# Minibinder replacements against L-2,4-diaminobutyric acid acetyltransferase

The target is bacterial L-2,4-diaminobutyric acid acetyltransferase.

Target sequence: MSPESANSAVTLEPTFRRAEPADGKAMYELVQEMGGLELNTAYFYILFCIDFADTCVVAEVDGKLAGFVLGHRPPKRPDAVFVWQVGVAPWMRKRGLARKLLEAFLAQNPDARWLEASVTPDNTASRKLFKSVARDRGVDCEISDYMPAELFPGGHEAEDLFRIGPFDSNSNQVGKQ

Starting binder: MNSGLPPKELLDEMERMANEALDELLAKGKITEAQHKKKKAILAAIMKEFKDATAKGIKVNFKSLMFILAYLTS

Folding the sequences together gives this model.
């Protein structure tokens, strides 16, 4: 008997859209199901899909949540889009969806000059993902101290700022890829 | 810098600080009594959710919690 996974990637192409209010609950449930991401409060997912929807992207396959990007524009750096979390459903793994999500995120924000994220030093998957955006677009990936460990009240690791860019207005065009 | 609190005690401390910030906003007239009551209810729900999750061994995101608490108390 053949596993179902052998034939799904070609016939089930993801579609990308701006987040809507109802997506917050779906994201919360997906992260609980995944087990590999840190859980945010339900309020966080709902708030972002309402008040920050312009910097949040949903990927769907057959009307089901396949993945998402949550972000915001830092008030002190409004030409940047900062990524809080990238989630990919377990049944969509190993198809490059996280990378495609970041492109859809940038396409949704064509005026953005910078893509940003904060990442712990040991999160090799996220670091590779964000570096791949810089490589593919031929721009710099600056990595600097951002949240030293001393700022956190618990035993949380330091977080580095990834700052990718600058982009010009032509590089975020919709339909690329 | 090196004294990590257990997750429950850390969440209790964050909740205490956020409650004090909301009380200060009310005292300074930056929010109304109705807004204060609503923000307090939201804070309590958020903190209960994270405390329940950590009690079940679910890894929660303290960075986003800090963002939400700052957003709520601004």
């Amino acid at each position: 008997m053949s596993p179902e996974s052998a034939n799904s990637a070609v016939t089930l192409e993801p579609t990308f859209r701006r987040a809507e209010p109802a997506d917050g609950k779906a994201m919360y449930e997906l992260v609980q199901e995944m087990g590999g991401l840190e859980l945010n409060t339900a309020y966080f997912y709902i708030l972002f899909c309402i008040d920050f929807a312009d910097t949040c992207v949903v990927a769907e396959v057959d009307g089901k949540l396949a993945g998402f990007v949550l972000g915001h524009r830092p008030p002190k750096r409004p030409d940047a889009v900062f990524v809080w979390q990238v989630g990919v459903a377990p049944w969509m793994r190993k198809r490059g969806l996280a990378r495609k999500l970041l492109e859809a995120f940038l396409a949704q924000n064509p005026d953005a000059r910078w893509l940003e994220a904060s990442v712990t030093p040991d999160n090799t998957a996220s670091r590779k993902l964000f570096k791949s955006v810089a490589r593919d677009r031929g721009v710099d990936c600056e990595i600097s101290d951002y949240m030293p460990a001393e700022l956190f009240p618990g035993g949380h690791e330091a977080e580095d700022l990834f700052r990718i860019g600058p982009f010009d207005s032509n590089s975020n065009q919709v339909g690329k890829q | 810098m090196n004294s990590g609190l257990p997750p429950k005690e850390l969440l209790d401390e964050m909740e205490r600080m956020a409650n004090e910030a909301l009380d200060e906003l009310l005292a300074k007239g930056k929010i109304t009594e109705a807004q204060h009551k609503k923000k307090k209810a939201i804070l309590a729900a958020i903190m209960k959710e994270f405390k329940d999750a950590t009690a079940k061994g679910i890894k929660v995101n303290f960075k986003s919690l800090m963002f939400i608490l700052a957003y709520l108390t601004s």

All structures here, and all gains, losses and neutral effects, are computed rather than measured.

## Design 1: p.Ser64Ala

Q: Ser64, in the binder's third helix, hydrogen-bonds to target Asn40 and rests against Phe44 and Trp84. What would you expect p.Ser64Ala to do to predicted binding strength, if anything?

A: Probably weaken it greatly, so the starting binder remains the incumbent, the best design so far. The variant cannot be placed on the target with confidence. Alanine lacks serine's hydroxyl, which suggests that the bond to Asn40 matters.

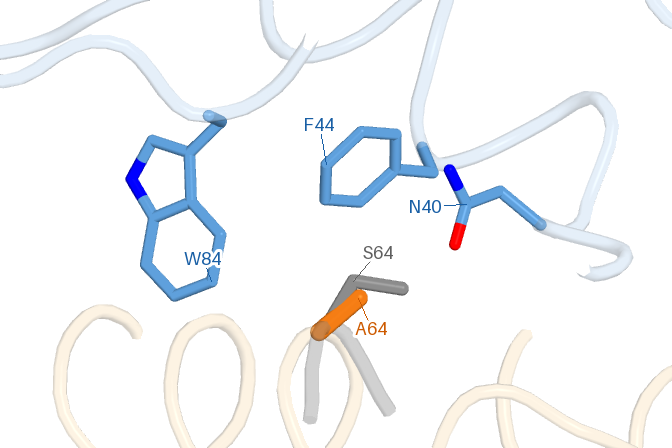
The p.Ser64Ala site, with the old side chain gray, the new one orange, and target Asn40, Phe44 and Trp84 blue. Each close-up shows one of several predicted models, with close polar atoms joined by dashes; only those that persist from model to model count as bonds in the text.

## Design 2: p.Met1Phe

Q: Met1, in the binder's opening loop, has no consistent contact with the target. Would you classify p.Met1Phe as affinity-enhancing, affinity-reducing or neutral in the prediction?

A: Affinity-enhancing, as modelled, and it becomes the incumbent. Phe1 lies against target Phe152, and the meeting of two aromatic rings may bury useful nonpolar surface. Elsewhere, binder Asn61 gains a hydrogen bond to target Asn40, while binder Ser64 loses contact with target Trp84.

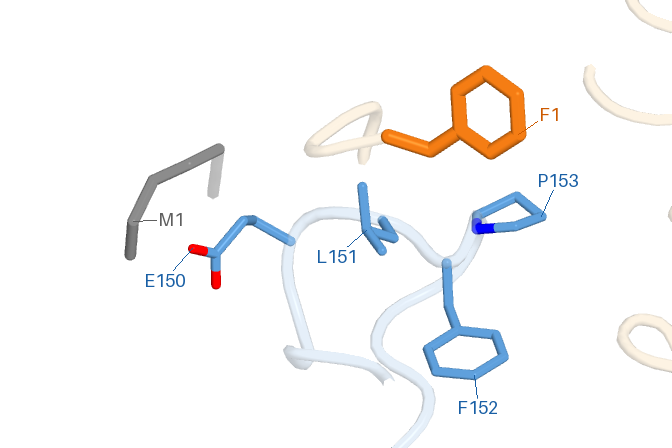
The p.Met1Phe site beside target Glu150, Leu151, Phe152 and Pro153, with the old binder overlaid on the new pose.

## Design 3: p.Ile68Ser

Q: Ile68, in the binder's third helix, sits against target Tyr43 and Phe44. Would p.Ile68Ser tighten or loosen the modelled grip?

A: It is predicted to loosen it, and the incumbent stays. Ser68 reaches Tyr43 but not Phe44, and the bond from binder Asn61 to target Asn40 disappears. Small, polar serine probably offers too little nonpolar bulk beside these rings.

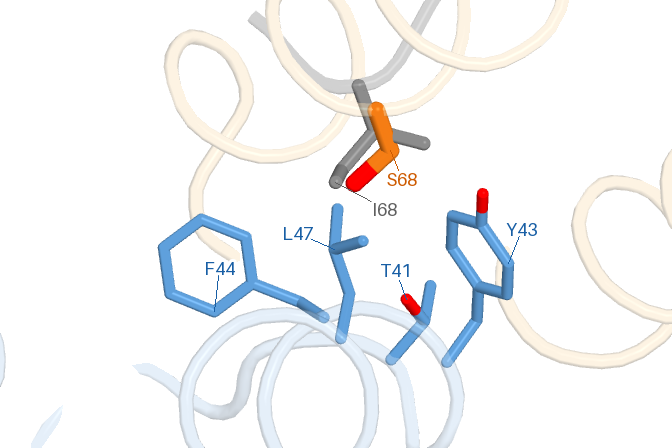
The p.Ile68Ser site with target Thr41, Tyr43, Phe44 and Leu47.

## Design 4: p.Ile42Phe

Q: Ile42, in the binder's second helix, leans on target Tyr43. How, if at all, would you expect p.Ile42Phe to change binding strength?

A: Predicted binding is much weaker, and the replacement is dropped. Phe42 still meets Tyr43, and binder Phe67 picks up target Phe44. However, binder Ile46 and Lys63 lose target Tyr43 and Trp84, respectively, and binder Asn61 loses its bond to target Asn40. The larger ring may shift how the whole binder sits.

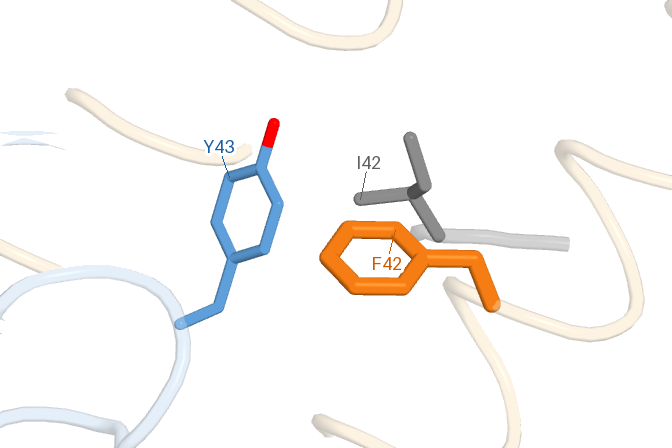
The p.Ile42Phe site with target Tyr43.

## Design 5: p.Leu10Ala

Q: Leu10, in the binder's first helix, touches Pro153 in a target loop. Is p.Leu10Ala predicted to be affinity-enhancing, affinity-reducing or neutral?

A: Affinity-enhancing in the model, making p.Met1Phe/p.Leu10Ala the incumbent. Ala10 still touches Pro153, and the backbone of binder Leu5 now hydrogen-bonds to that proline's backbone. A smaller side chain plausibly lets the two main chains approach each other.

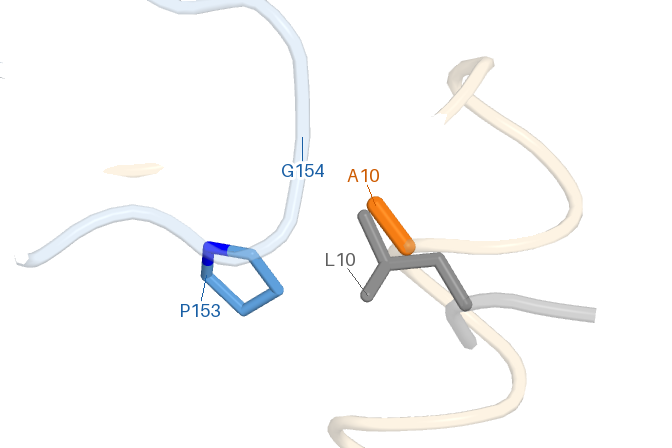
The p.Leu10Ala site with target Pro153 and Gly154.

## Design 6: p.Asn61Trp

Q: Binder loop residue Asn61 contacts target Glu38, hydrogen-bonds to Asn40 and shares a backbone hydrogen bond with Leu39. Would p.Asn61Trp tighten or loosen the predicted grip?

A: Loosen it sharply, by the prediction, so the incumbent stands. Trp61 keeps the backbone bond and spreads across target Glu38, Asn40, Phe44, Trp84 and Gln85, but forms no hydrogen bond to Asn40. Binder Leu5 and Glu49 lose their bonds to the backbones of target Pro153 and Ala42, and binder Ile46 leaves target Thr41. Accommodating the bulky ring seems to disturb the fit elsewhere.

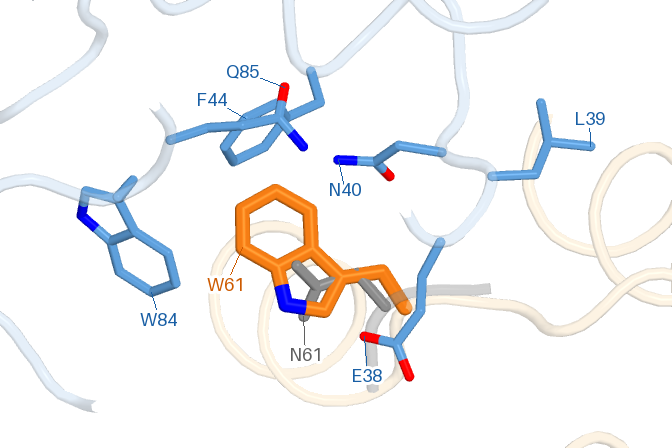
The p.Asn61Trp site with target Glu38, Leu39, Asn40, Phe44, Trp84 and Gln85.

## Design 7: p.Gly4Asn

Q: Gly4, in the binder's opening loop, only grazes target Pro153 and Gly155. What, if anything, would you expect p.Gly4Asn to do to binding strength?

A: Probably nothing: predicted binding is about the same, and Gly4 stays. Asn4 just brushes Gly155, and the backbone bond between binder Leu5 and target Pro153 is lost. That loss costs little here, so the bond alone may not explain the gain in design 5.

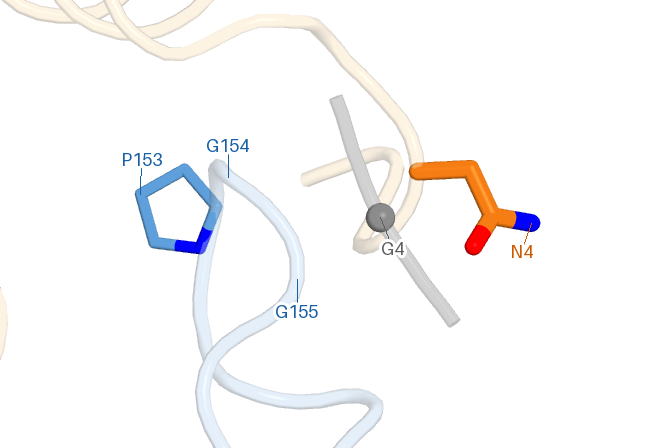
The p.Gly4Asn site with target Pro153, Gly154 and Gly155.

## Design 8: p.Phe50Ala

Q: Phe50, in the binder's second helix, covers target loop residues Leu39, Asn40 and Thr41. Would you class p.Phe50Ala as enhancing, reducing or neutral for computed affinity?

A: Enhancing, as computed, and the incumbent becomes p.Met1Phe/p.Leu10Ala/p.Phe50Ala. Ala50 only skims Leu39, and binder Tyr71 settles against target Asp51. Binder Ile46 loses target Thr41, while binder Asn61 loses its packing with target Glu38 and its bond to Asn40. These contacts do not readily explain the gain, though the large ring may have crowded a partly polar loop.

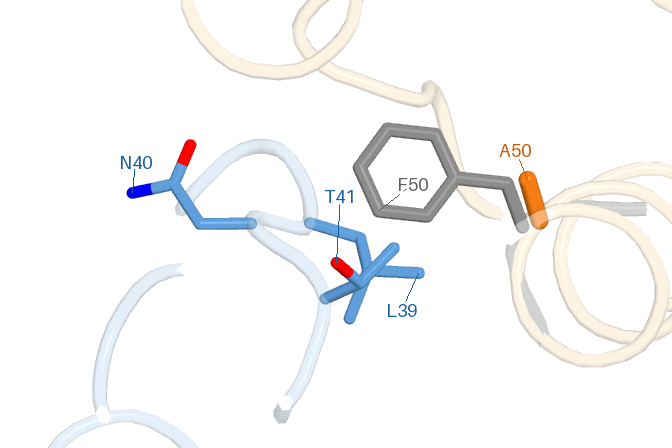
The p.Phe50Ala site with target Leu39, Asn40 and Thr41.

## Design 9: p.Phe67Ser

Q: Phe67, in the binder's third helix, sits among target Phe48, Phe52, His72 and Trp84. Would p.Phe67Ser tighten or loosen the computed grip?

A: It is expected to loosen it greatly, and the incumbent is kept. No reliable bound arrangement emerges, so there are no new contacts to read. Serine presumably cannot fill an aromatic pocket that suits a large, nonpolar ring.

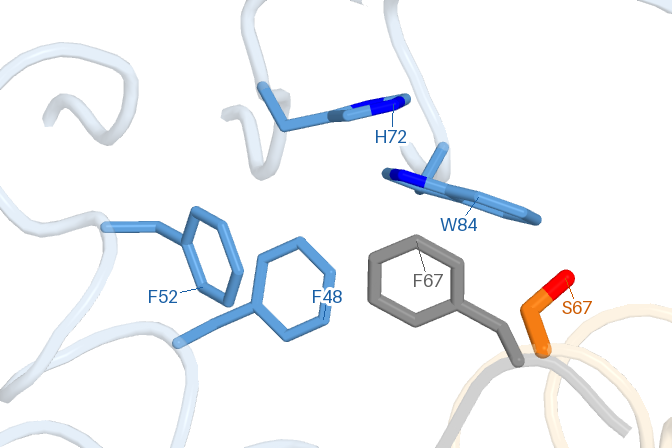
The p.Phe67Ser site with target Phe48, Phe52, His72 and Trp84.

## Design 10: p.Lys63Val

Q: Lys63, in the binder's third helix, runs alongside target Trp84, Met147, Phe152 and Glu159, forming a salt bridge with the last. What effect on binding strength, if any, would you expect from p.Lys63Val?

A: A large predicted weakening, so Lys63 stays. Val63 touches the same residues but cannot form the salt bridge, and binder Phe62 loses target Gly154. Lysine likely suits this site because its long hydrocarbon stem supplies packing while its positive tip pairs with the glutamate.

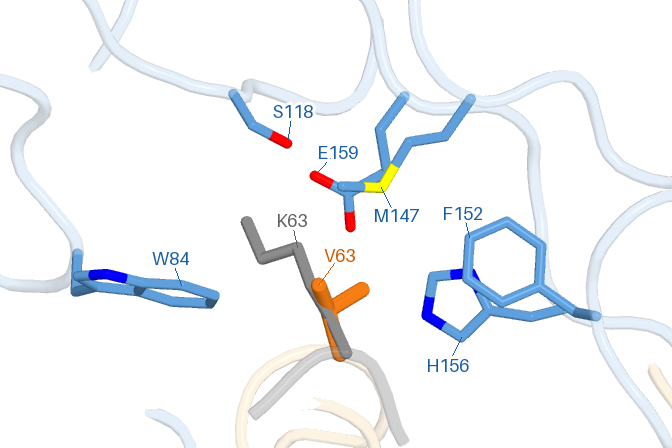
The p.Lys63Val site with target Trp84, Ser118, Met147, Phe152, His156 and Glu159.

## Design 11: p.Glu49Asn

Q: Glu49, in the binder's second helix, rests on target Tyr28 and Thr41 and hydrogen-bonds to Tyr28 and the Ala42 backbone. Is p.Glu49Asn expected to be affinity-enhancing, affinity-reducing or neutral?

A: Affinity-reducing in the prediction, and it is not kept. Asn49 retains both hydrogen bonds and the Thr41 contact but loses the packing against Tyr28. Binder Tyr71 also loses packing with target Asp51, although binder Ile58, Asn61 and Ser64 gain contacts. A shorter, uncharged side chain may make the same bonds less favorably.

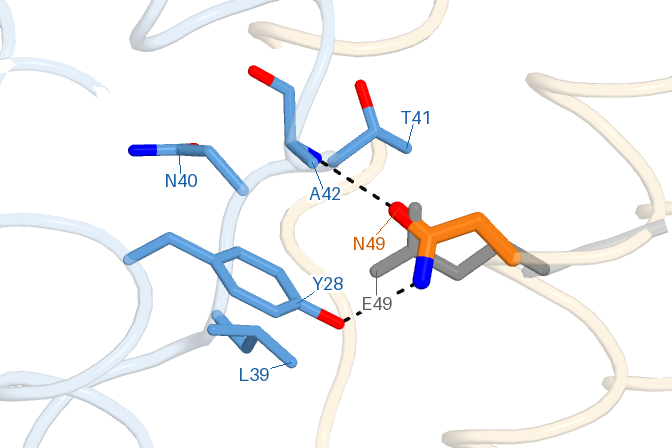
The p.Glu49Asn site with target Tyr28, Leu39, Asn40, Thr41 and Ala42.

## Design 12: p.Ile46Thr

Q: Ile46, in the binder's second helix, contacts target Tyr43. Would p.Ile46Thr tighten or loosen the modelled grip?

A: Neither, likely: the prediction hardly moves, and the incumbent remains. Thr46 meets target Thr41 instead of Tyr43. Threonine branches near the backbone as isoleucine does, and one contact may simply compensate for the other.

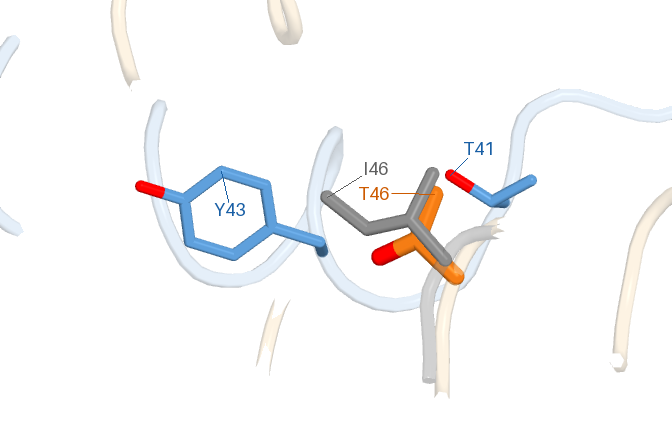
The p.Ile46Thr site with target Thr41 and Tyr43.

## Design 13: p.Arg16Lys

Q: Arg16, in the binder's first helix, makes no lasting target contact. What would you expect p.Arg16Lys to do to binding strength, if anything?

A: Probably nothing, according to the prediction, and Arg16 is retained. Lys16 likewise stays clear of the target. Exchanging one positive side chain for another away from the interface presumably changes little that the target encounters.

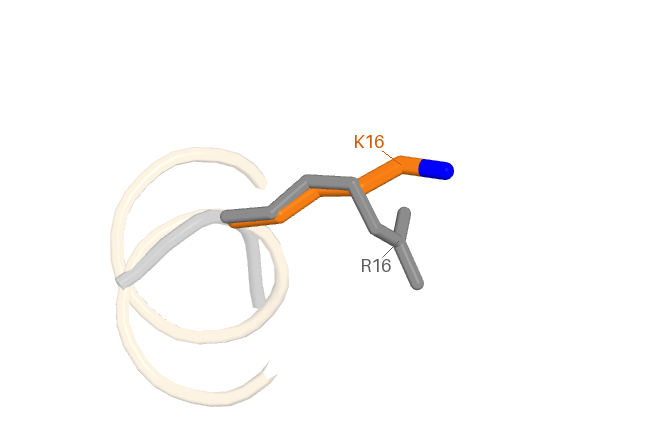
The p.Arg16Lys site, with no target residue near enough to be drawn.

## Design 14: p.Met66Arg

Q: Met66, in the binder's third helix, lies against target Phe152. How would you classify p.Met66Arg for predicted affinity: enhancing, reducing or neutral?

A: About neutral, as modelled, leaving the incumbent in place. Arg66 trades the Phe152 contact for a hydrogen bond to the backbone of target Leu151. Binder Met14 and Phe62 lose target Pro153 and Gly154, respectively. The new polar bond may roughly offset the lost packing.

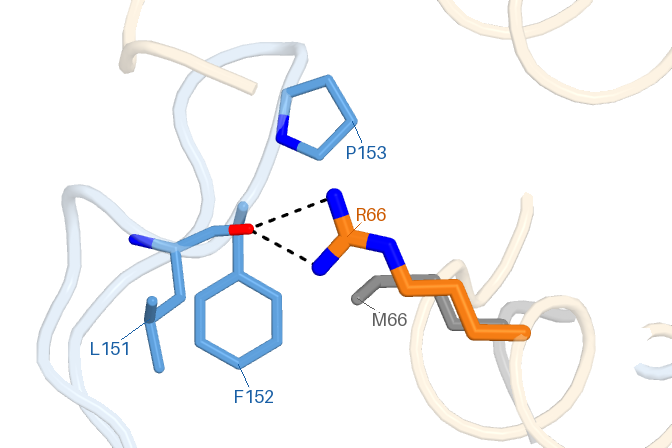
The p.Met66Arg site with target Leu151, Phe152 and Pro153.

## Design 15: p.Ile68Thr

Q: In the incumbent, binder Ile68 still touches target Tyr43 and Phe44. Would p.Ile68Thr tighten or loosen the predicted grip?

A: Likely neither, as computed, and Ile68 stays. Thr68 keeps Tyr43 and loses Phe44, just as serine does in design 3, so that loss alone cannot explain serine's setback. Threonine's extra methyl group may preserve enough of isoleucine's shape, although the two replacements are made on different incumbents.

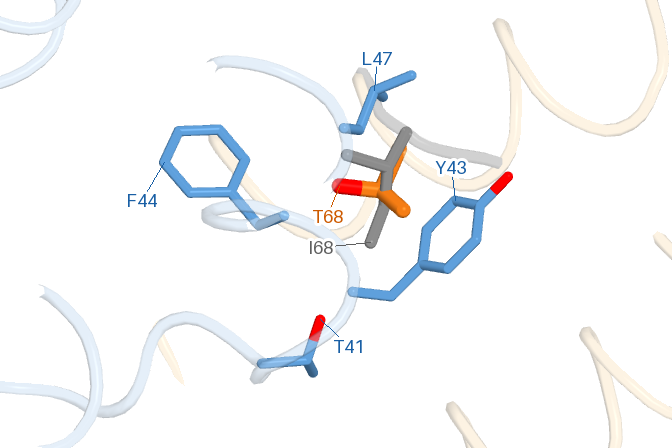
The p.Ile68Thr site with target Thr41, Tyr43, Phe44 and Leu47.

## Design 16: p.Ser64Phe

Q: Binder Ser64 now hydrogen-bonds to target Asn40 and touches Phe44. What change in binding strength, if any, would you expect from p.Ser64Phe?

A: Binding is predicted to weaken greatly, and the incumbent holds. Phe64 presses against target Asn40, Phe44 and Trp84, and binder Asn61 regains packing with target Glu38, but the hydrogen bond to Asn40 is gone. Both small alanine and large phenylalanine fare badly here, pointing to the missing hydroxyl as a shared cause.

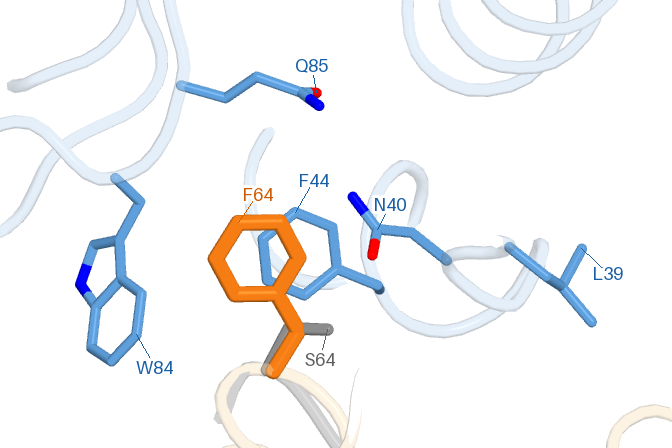
The p.Ser64Phe site with target Leu39, Asn40, Phe44, Trp84 and Gln85.

## The best design and what the predictions favor

Design 8, p.Met1Phe/p.Leu10Ala/p.Phe50Ala, is the best overall. It is predicted to be far better than the start, and its interface is modelled with confidence.

Its sequence: FNSGLPPKEALDEMERMANEALDELLAKGKITEAQHKKKKAILAAIMKEAKDATAKGIKVNFKSLMFILAYLTS

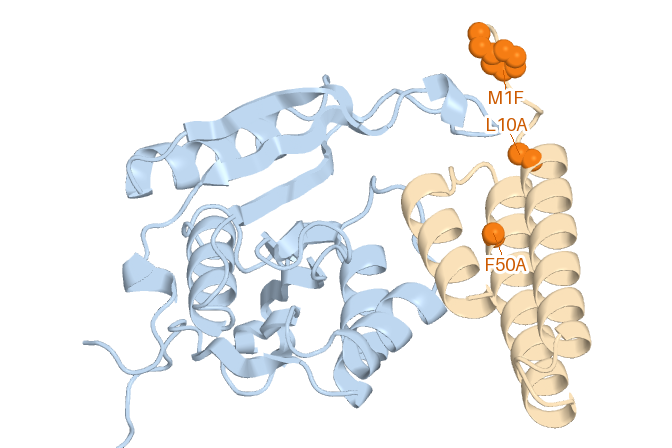
The whole final complex, with the target pale blue, the binder pale orange and the side chains of p.Met1Phe/p.Leu10Ala/p.Phe50Ala as orange spheres.

The predictions favor an interface anchored by the binder's third helix. It needs a long, positive side chain at 63 for target Glu159, a small hydroxyl-bearing one at 64 for target Asn40, and an aromatic ring at 67 for the target pocket of Phe48, Phe52, His72 and Trp84. Binder position 68 accepts branched isoleucine or threonine. In the second helix, glutamate at 49 is preferred to asparagine opposite target Tyr28 and Ala42.

Around this core, the predictions favor alanine at binder positions 10 and 50, both facing target loops. They also favor phenylalanine at 1, although its contact with target Phe152 is not evident in the final interface. Binder positions 4, 16, 46 and 66 tolerate the replacements tried.

The changes to avoid are stripping the core side chains of their charge, hydroxyl or ring, shrinking binder position 68 to serine, and placing bulky aromatics at 42, 61 or 64, where predicted binding falls sharply even when the new ring touches more of the target.